Interviewer: The target is an ACT domain-containing protein from Persicobacter, or possibly one domain of it: MEKQFWITLFTDEGDNTLKSITDTFLSQEINIQQMSAKESLIPSLMQYDILVNLNPSAIKALQKGLSKLNTVHKALSYEPKEKSSSNTREKIKVALKAVVRKKQMIPMLSAS

The starting nanobody, numbered sequentially like the target, is: QVQLVESGGGLVQAGGSLRLSCAASGSSERIDDVGWYRQAPGKQRDFLAVILFDGSSVYADSVKGRFTISRDNAKNTAYLQMNSLKVEDTAVYYCAAEIEDSFGPPYWGQGTQVTVSS

A model of the two together, with the target as the first chain:
Amino acid sequence: MEKQFWITLFTDEGDNTLKSITDTFLSQEINIQQMSAKESLIPSLMQYDILVNLNPSAIKALQKGLSKLNTVHKALSYEPKEKSSSNTREKIKVALKAVVRKKQMIPMLSAS
Amino acid sequence: QVQLVESGGGLVQAGGSLRLSCAASGSSERIDDVGWYRQAPGKQRDFLAVILFDGSSVYADSVKGRFTISRDNAKNTAYLQMNSLKVEDTAVYYCAAEIEDSFGPPYWGQGTQVTVSS
Repeated sequence: MEKQFWITLFTDEGDNTLKSITDTFLSQEINIQQMSAKESLIPSLMQYDILVNLNPSAIKALQKGLSKLNTVHKALSYEPKEKSSSNTREKIKVALKAVVRKKQMIPMLSAS
Repeated sequence: QVQLVESGGGLVQAGGSLRLSCAASGSSERIDDVGWYRQAPGKQRDFLAVILFDGSSVYADSVKGRFTISRDNAKNTAYLQMNSLKVEDTAVYYCAAEIEDSFGPPYWGQGTQVTVSS
């Protein structure tokens, strides 16, 4: 049975990032119900939020496909009722911190 | 509708310290992650630091060890403690914040001037 899922992506900036994301949806024959993109608070890092209607196995396959894109650093999926939950906020923040640490080759990530 | 207001800027001598504040007002909405930035005349805006809702932080190399970002969630406020200030830290300082449970773009403050004299 299909359900609604949000997918949050943390990506590089770039002309081809949006194209690569949408090409992945087309190749898997998945309709996007809603999509937004914003610059994150971290320079050169974008956040995409995408709403789809899929069964649970299809969302895992989509998430794996998106994670393979060179410009996509992290993909998360969660149900809409979970969007405001403290657990989902925490998963998003953990993912954001992991992406920031991975992109930096200089020890500017000293946590305080 | 959220408004962010920076405060704590001013004139300070090199080697001195300032503490900037970024307070959210105008609604009951809670700030989530907060970033600090600065822009000197004729230059691009520089990232300084971000503090996440859980209190963890990330710093730009240019200010690591001199600046400390912090937050007080009860007051819906974030802070930037700036120590060992240098003339090159002279800029307009901005905060930006994402709002809890929103996918919308961040809100930006109007900026506060920091001037460091030798």

Designer: All structures and binding outcomes here are computer predictions, not measurements.

Interviewer: The first step is S57→K/E98→Y. S57 in CDR2 has no steady contact, while E98 in CDR3 forms a salt bridge with target K38 and rests against L41. Does this improve affinity?

Designer: No, predicted affinity drops sharply, and no reliable pose emerges. Losing an acid beside K38 while adding a bulky ring may be responsible, but the lysine could contribute too.

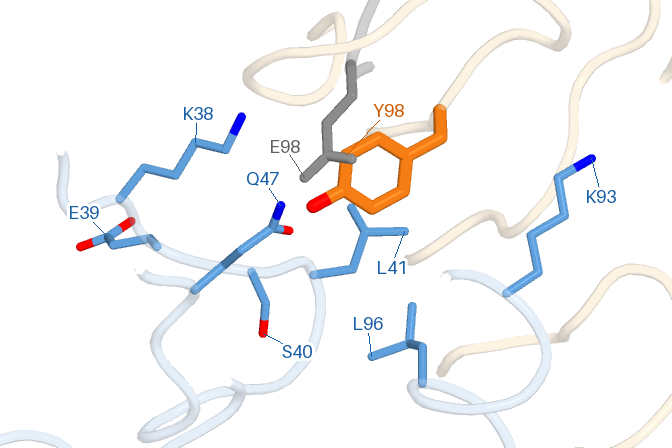
E98→Y near target K38, S40 and L41, with the old side chain gray, the new one orange and target residues blue. Dashes in these pictures mark polar contacts in a single prediction; the description keeps to bonds found in a majority of the models.

Interviewer: D33 in CDR1 pairs with target K93, and S56 in CDR2 grazes K97. How would D33→I/S56→T change the interaction?

Designer: It is predicted to strengthen it, so this becomes the running best. I33 nestles against target L41, I42 and L96, while T56 only brushes V100. Covering that hydrophobic patch probably outweighs the salt bridges lost at binder positions 33 and 98, though neither mutation is tested alone.

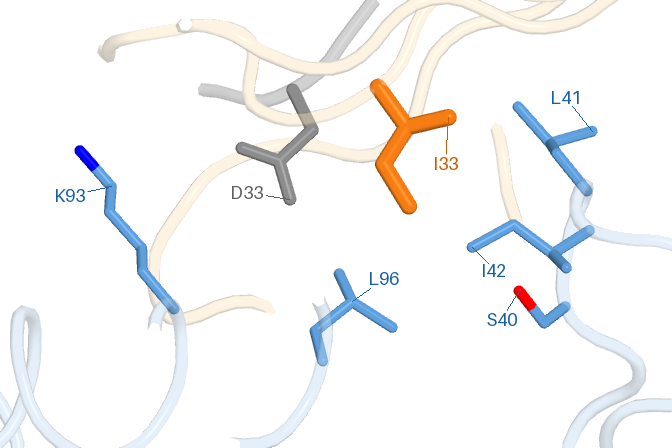
D33→I among target L41, I42, K93 and L96.

Interviewer: G104 in CDR3 makes a backbone hydrogen bond to target K38. Is the binder improved by G104→W?

Designer: It appears not; predicted binding worsens. The tryptophan hardly reaches K38, and the bond is gone. This loop may struggle to fit a large residue in place of flexible glycine.

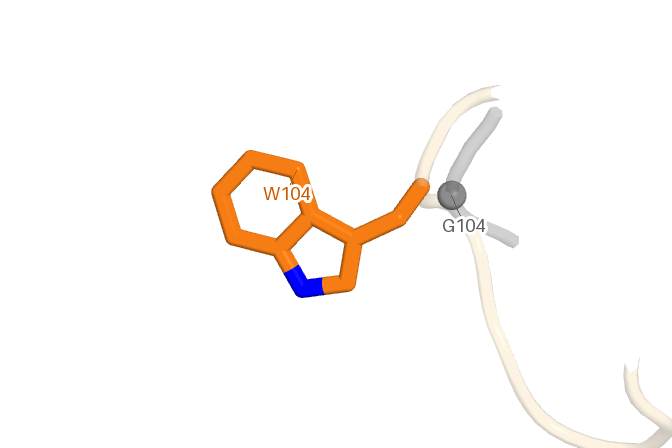
G104→W, with no target residue close enough to draw.

Interviewer: Its neighbor S102 also bonds to target K38 through the backbone. Would S102→P/G104→W be a setback?

Designer: No, the prediction is more like standing still, so the running best stays. Both positions bond to K38, and P102 adds a backbone bond to target Q47 and contacts with R89 and I92. Proline seems to offset the tryptophan's cost, perhaps by reshaping the loop.

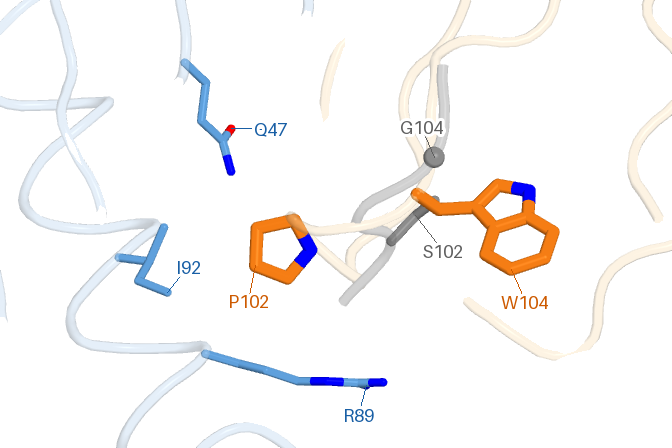
S102→P/G104→W near target Q47, R89 and I92, with the old binder laid onto the new pose.

Interviewer: F53 in CDR2 just skims target K93, and S102 has its bond to K38. Could you tell me whether F53→L/S102→D improves affinity?

Designer: No, computed affinity drops. L53 remains marginal, D102 finds no steady partner, and binder I33 and V50 each lose a hydrophobic contact. The missing K38 bond may matter, but I can't separate the two mutations.

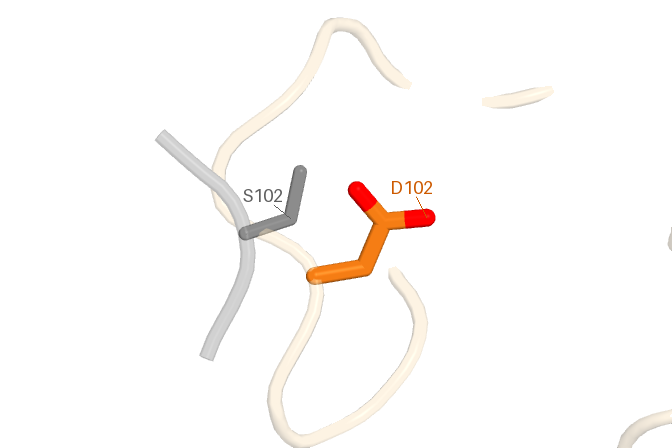
S102→D, with no target residue near enough to show.

Interviewer: R30 in CDR1 sits near another positive charge, target K93. What would R30→H do to the interaction?

Designer: It likely wouldn't change predicted binding. H30 has no lasting contact, and removing the like charge brings no benefit, which suggests the repulsion is minor.

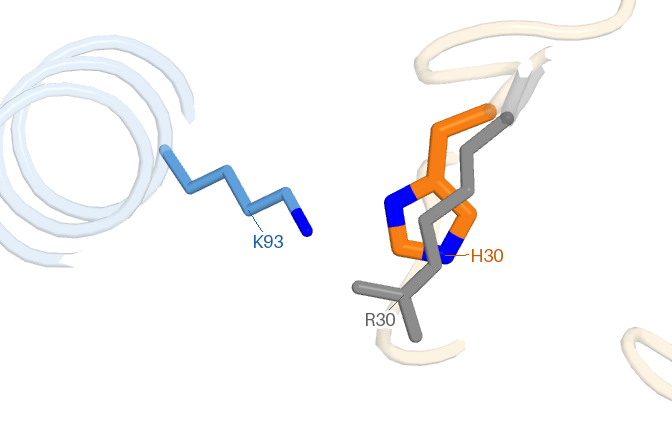
R30→H beside target K93.

Interviewer: E98 now hydrogen-bonds to target S40 and the L41 backbone, and G104 to K38. Does E98→L/G104→A make a better binder?

Designer: It appears not; modelled binding weakens. A104 keeps its backbone bond, while L98 lies against S40 and L41 but cannot replace glutamate's hydrogen bonds. That points to a polar requirement at 98, without clearing the alanine.

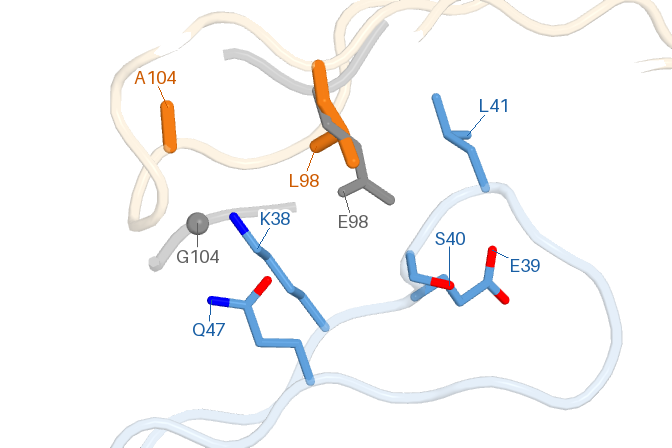
E98→L/G104→A near target K38, S40, L41 and Q47.

Interviewer: G35 in CDR1 only just reaches target L41. Would G35→F be a step backward?

Designer: Yes, predicted binding worsens greatly, with no dependable pose. Glycine probably leaves room for the target's L41 loop, and a phenyl ring would crowd it.

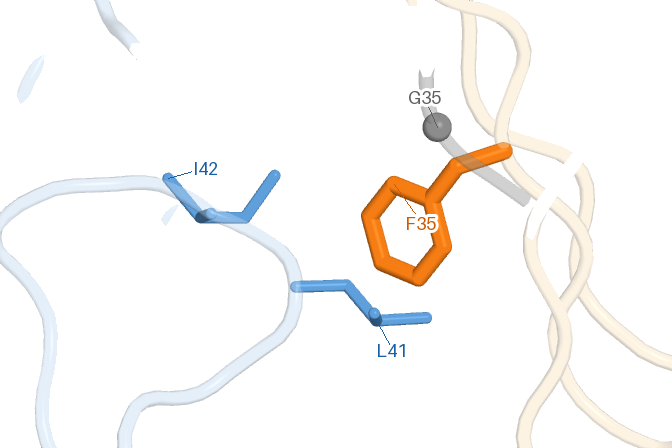
G35→F next to target L41 and I42.

Interviewer: In CDR2, L52 leans on target K97 and V100, and D54 forms a salt bridge with K97. Does L52→P/D54→N raise affinity?

Designer: No, predicted affinity falls steeply, and the complex has no convincing arrangement. Proline may distort the loop, and asparagine gives up the charge pairing; either could loosen the hold on this target helix.

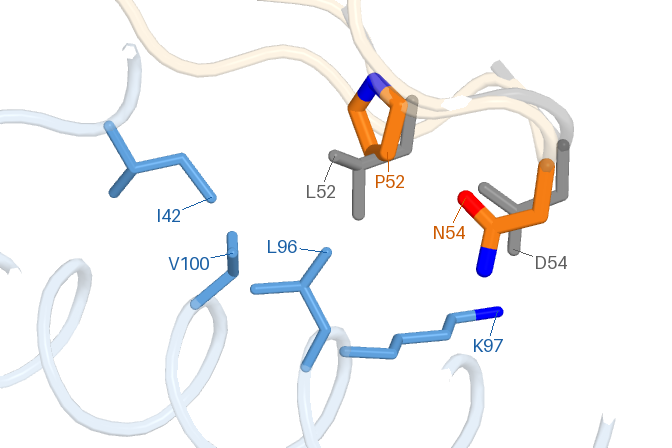
L52→P/D54→N near target L96, K97 and V100, with the variant laid onto the earlier pose.

Interviewer: S57 now makes a backbone hydrogen bond to target Q104. How would S57→D affect the interaction?

Designer: I'd expect no real change. D57 makes the same bond, which uses the backbone and so presumably depends little on the side chain.

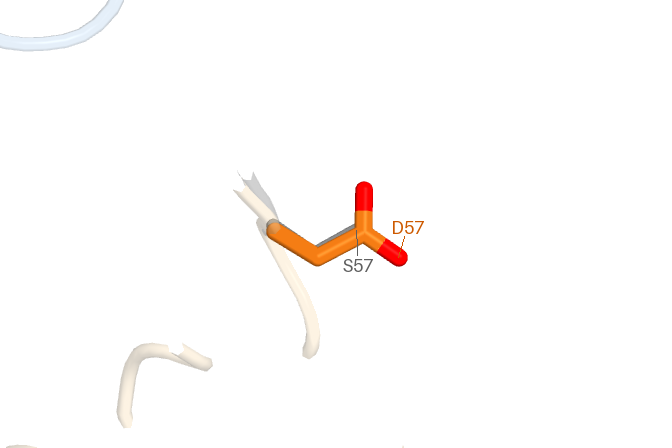
S57→D, with no target residue within drawing range.

Interviewer: E100 in CDR3 lies against target R89 and K93, forming salt bridges with both. Is the binder improved by E100→Q?

Designer: It appears not; the prediction holds steady. Q100 hydrogen-bonds to the R89 backbone and touches R89 and I92. These contacts seem to compensate for the salt bridges, so the charge looks dispensable.

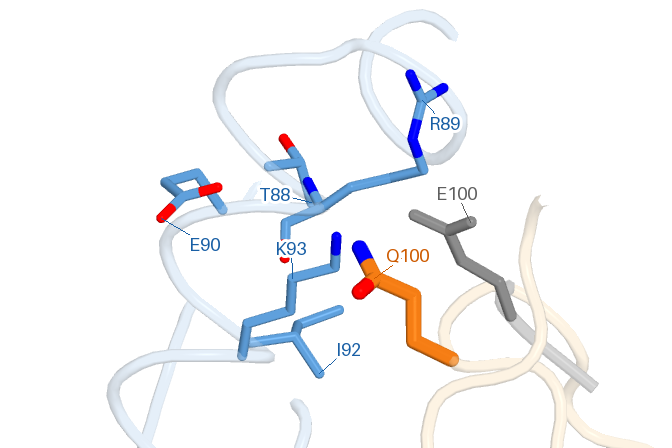
E100→Q near target R89, I92 and K93.

Interviewer: P105 in CDR3 has only glancing contact with target K38. Would P105→E set the binder back?

Designer: Yes, predicted binding worsens. E105 forms no salt bridge with K38, and binder E98 loses its hydrogen bonds to target S40 and L41. Proline may be holding the loop in a useful shape.

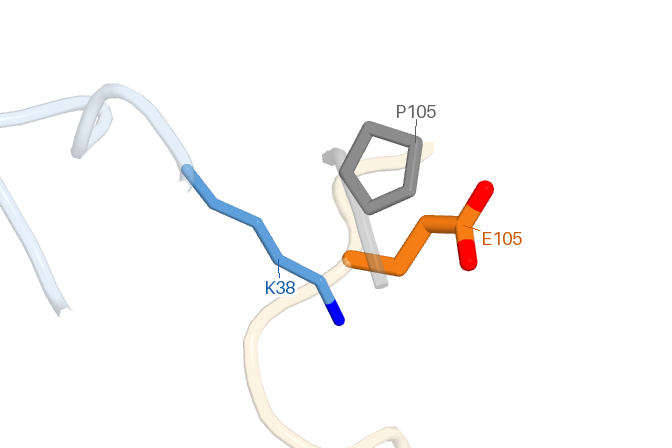
P105→E beside target K38.

Interviewer: V50 in CDR2 sits against target L41 and I42. Can you tell me whether V50→M improves affinity?

Designer: No, computed affinity drops heavily, and no trustworthy pose remains. Methionine is hydrophobic too, but its longer side chain probably doesn't fit where compact valine does.

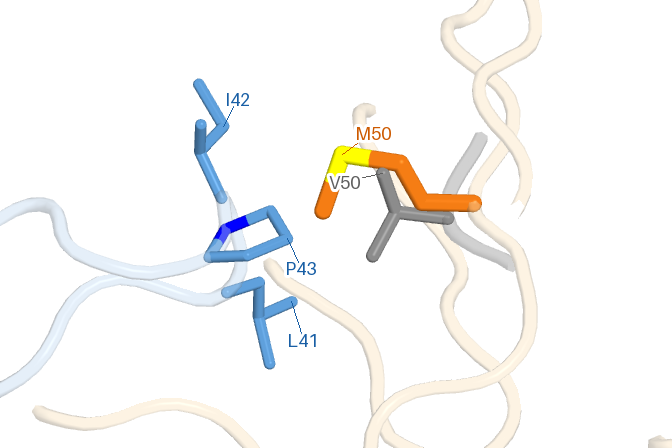
V50→M near target L41, I42 and P43.

Interviewer: D32 in CDR1 began with a salt bridge to target K93 but now scarcely meets it. How would D32→L change the interaction?

Designer: It would strengthen it greatly in the prediction, making this the running best. L32 presses against target K93 and L96, binder F53 settles onto K93, and E98 regains its salt bridge with K38. Leucine likely extends the hydrophobic patch beside I33, using lysine's long carbon chain as a packing surface.

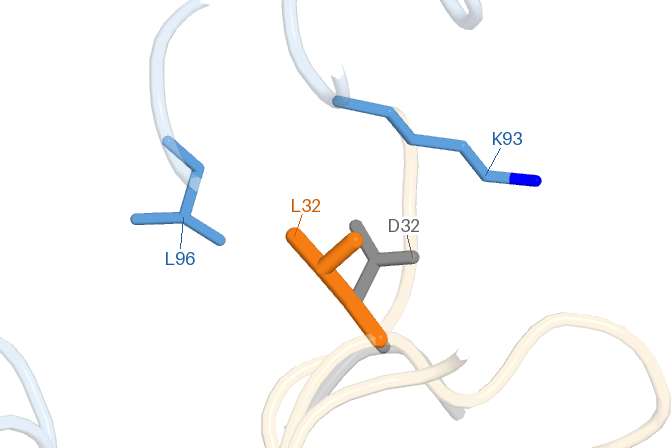
D32→L beside target K93 and L96.

Interviewer: V58 in CDR2 currently rests on target Q104. Is the binder improved by V58→L?

Designer: It appears so; predicted binding strengthens, and this is the new running best. L58 reaches target P43 and K103 as well as Q104, while binder L52 gains contact with L96 and T56 with V100. The extra length seems to fill space between the target's loop and helix.

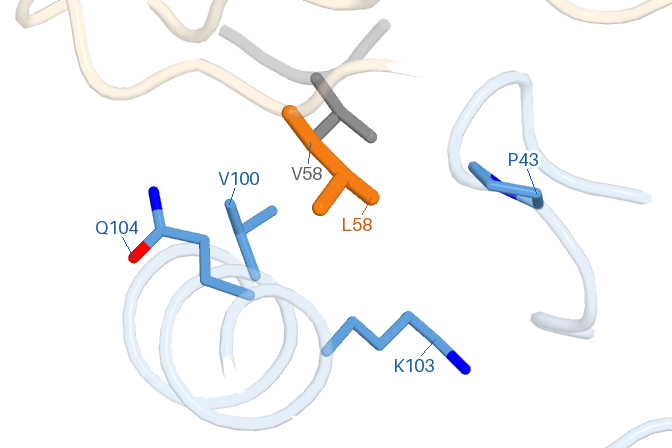
V58→L among target P43, V100, K103 and Q104.

Interviewer: E100 still has salt bridges with target R89 and K93. Would E100→V be a step backward?

Designer: Yes, a large one in the prediction. The binder adopts a different pose, with V100 against target Y78. Since glutamine was tolerated earlier, lost charge alone is an unlikely explanation; this position may need a long, polar side chain.

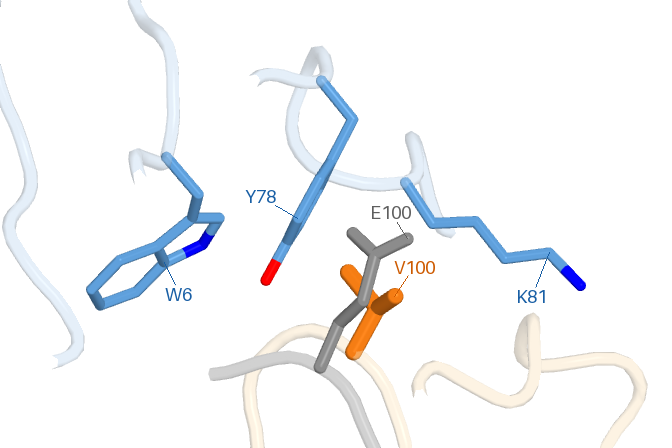
E100→V near target W6, Y78 and K81, with the old binder laid onto the new pose.

Interviewer: D101 in CDR3 has a salt bridge with target R89, a hydrogen bond to S84 and a backbone bond to K83. Does D101→G improve affinity?

Designer: No, predicted affinity plunges. The pose shifts, leaving G101 just grazing target W6. Aspartate probably anchors the loop, whereas glycine removes those side-chain interactions and adds flexibility.

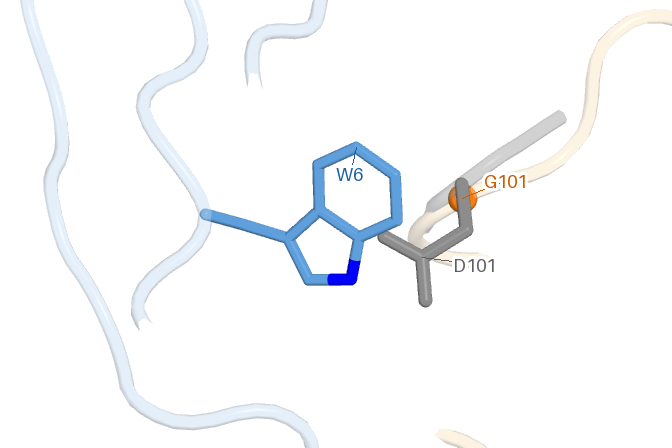
D101→G near target W6, with the old binder laid onto the new pose.

Interviewer: F53 now lies against target K93. How would F53→W change the interaction?

Designer: It likely wouldn't alter predicted binding. W53 spreads over target K93, L96 and K97, but binder L52 and T56 each lose a contact and E98 loses its salt bridge. The gains and losses may cancel, and the running best stays.

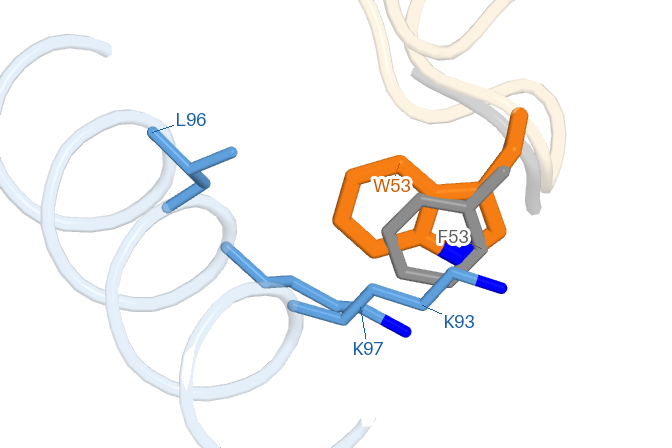
F53→W against target K93, L96 and K97.

Interviewer: Which design comes out best overall?

Designer: The one carrying D32→L/D33→I/S56→T/V58→L, predicted to bind far better than the start, with a confidently modelled interface: QVQLVESGGGLVQAGGSLRLSCAASGSSERILIVGWYRQAPGKQRDFLAVILFDGTSLYADSVKGRFTISRDNAKNTAYLQMNSLKVEDTAVYYCAAEIEDSFGPPYWGQGTQVTVSS

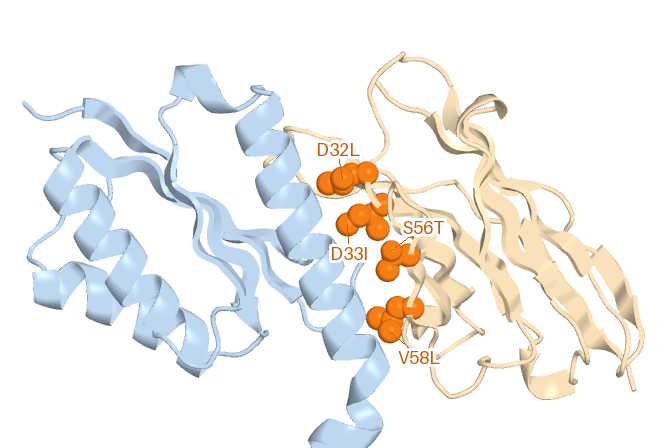
The final complex, with the target pale blue, the binder pale orange and the side chains that differ from the start as orange spheres.

Interviewer: What does this target want from a binder?

Designer: The predictions favor hydrophobic coverage of the target's L41 to P43 loop and the helix face from K93 to Q104. On the binder, that means leucine at 32 and 58, probably isoleucine at 33, and keeping compact V50 and tiny G35. L52 and D54, facing target K97, are best retained.

In CDR3, they favor polar anchors: E98 at target K38, S40 and L41, glutamate or glutamine at 100 by R89, and D101 at S84 and R89. Binder F103 stays against target W6, D49 and K83, though its importance is untested.

They argue against added bulk at binder positions 35 and 50, valine at 100, glycine at 101, glutamate at 105, and tryptophan at 104 on its own. And although the target is rich in lysine, an acid near one isn't automatically favored: at binder position 32, leucine is predicted to do far better.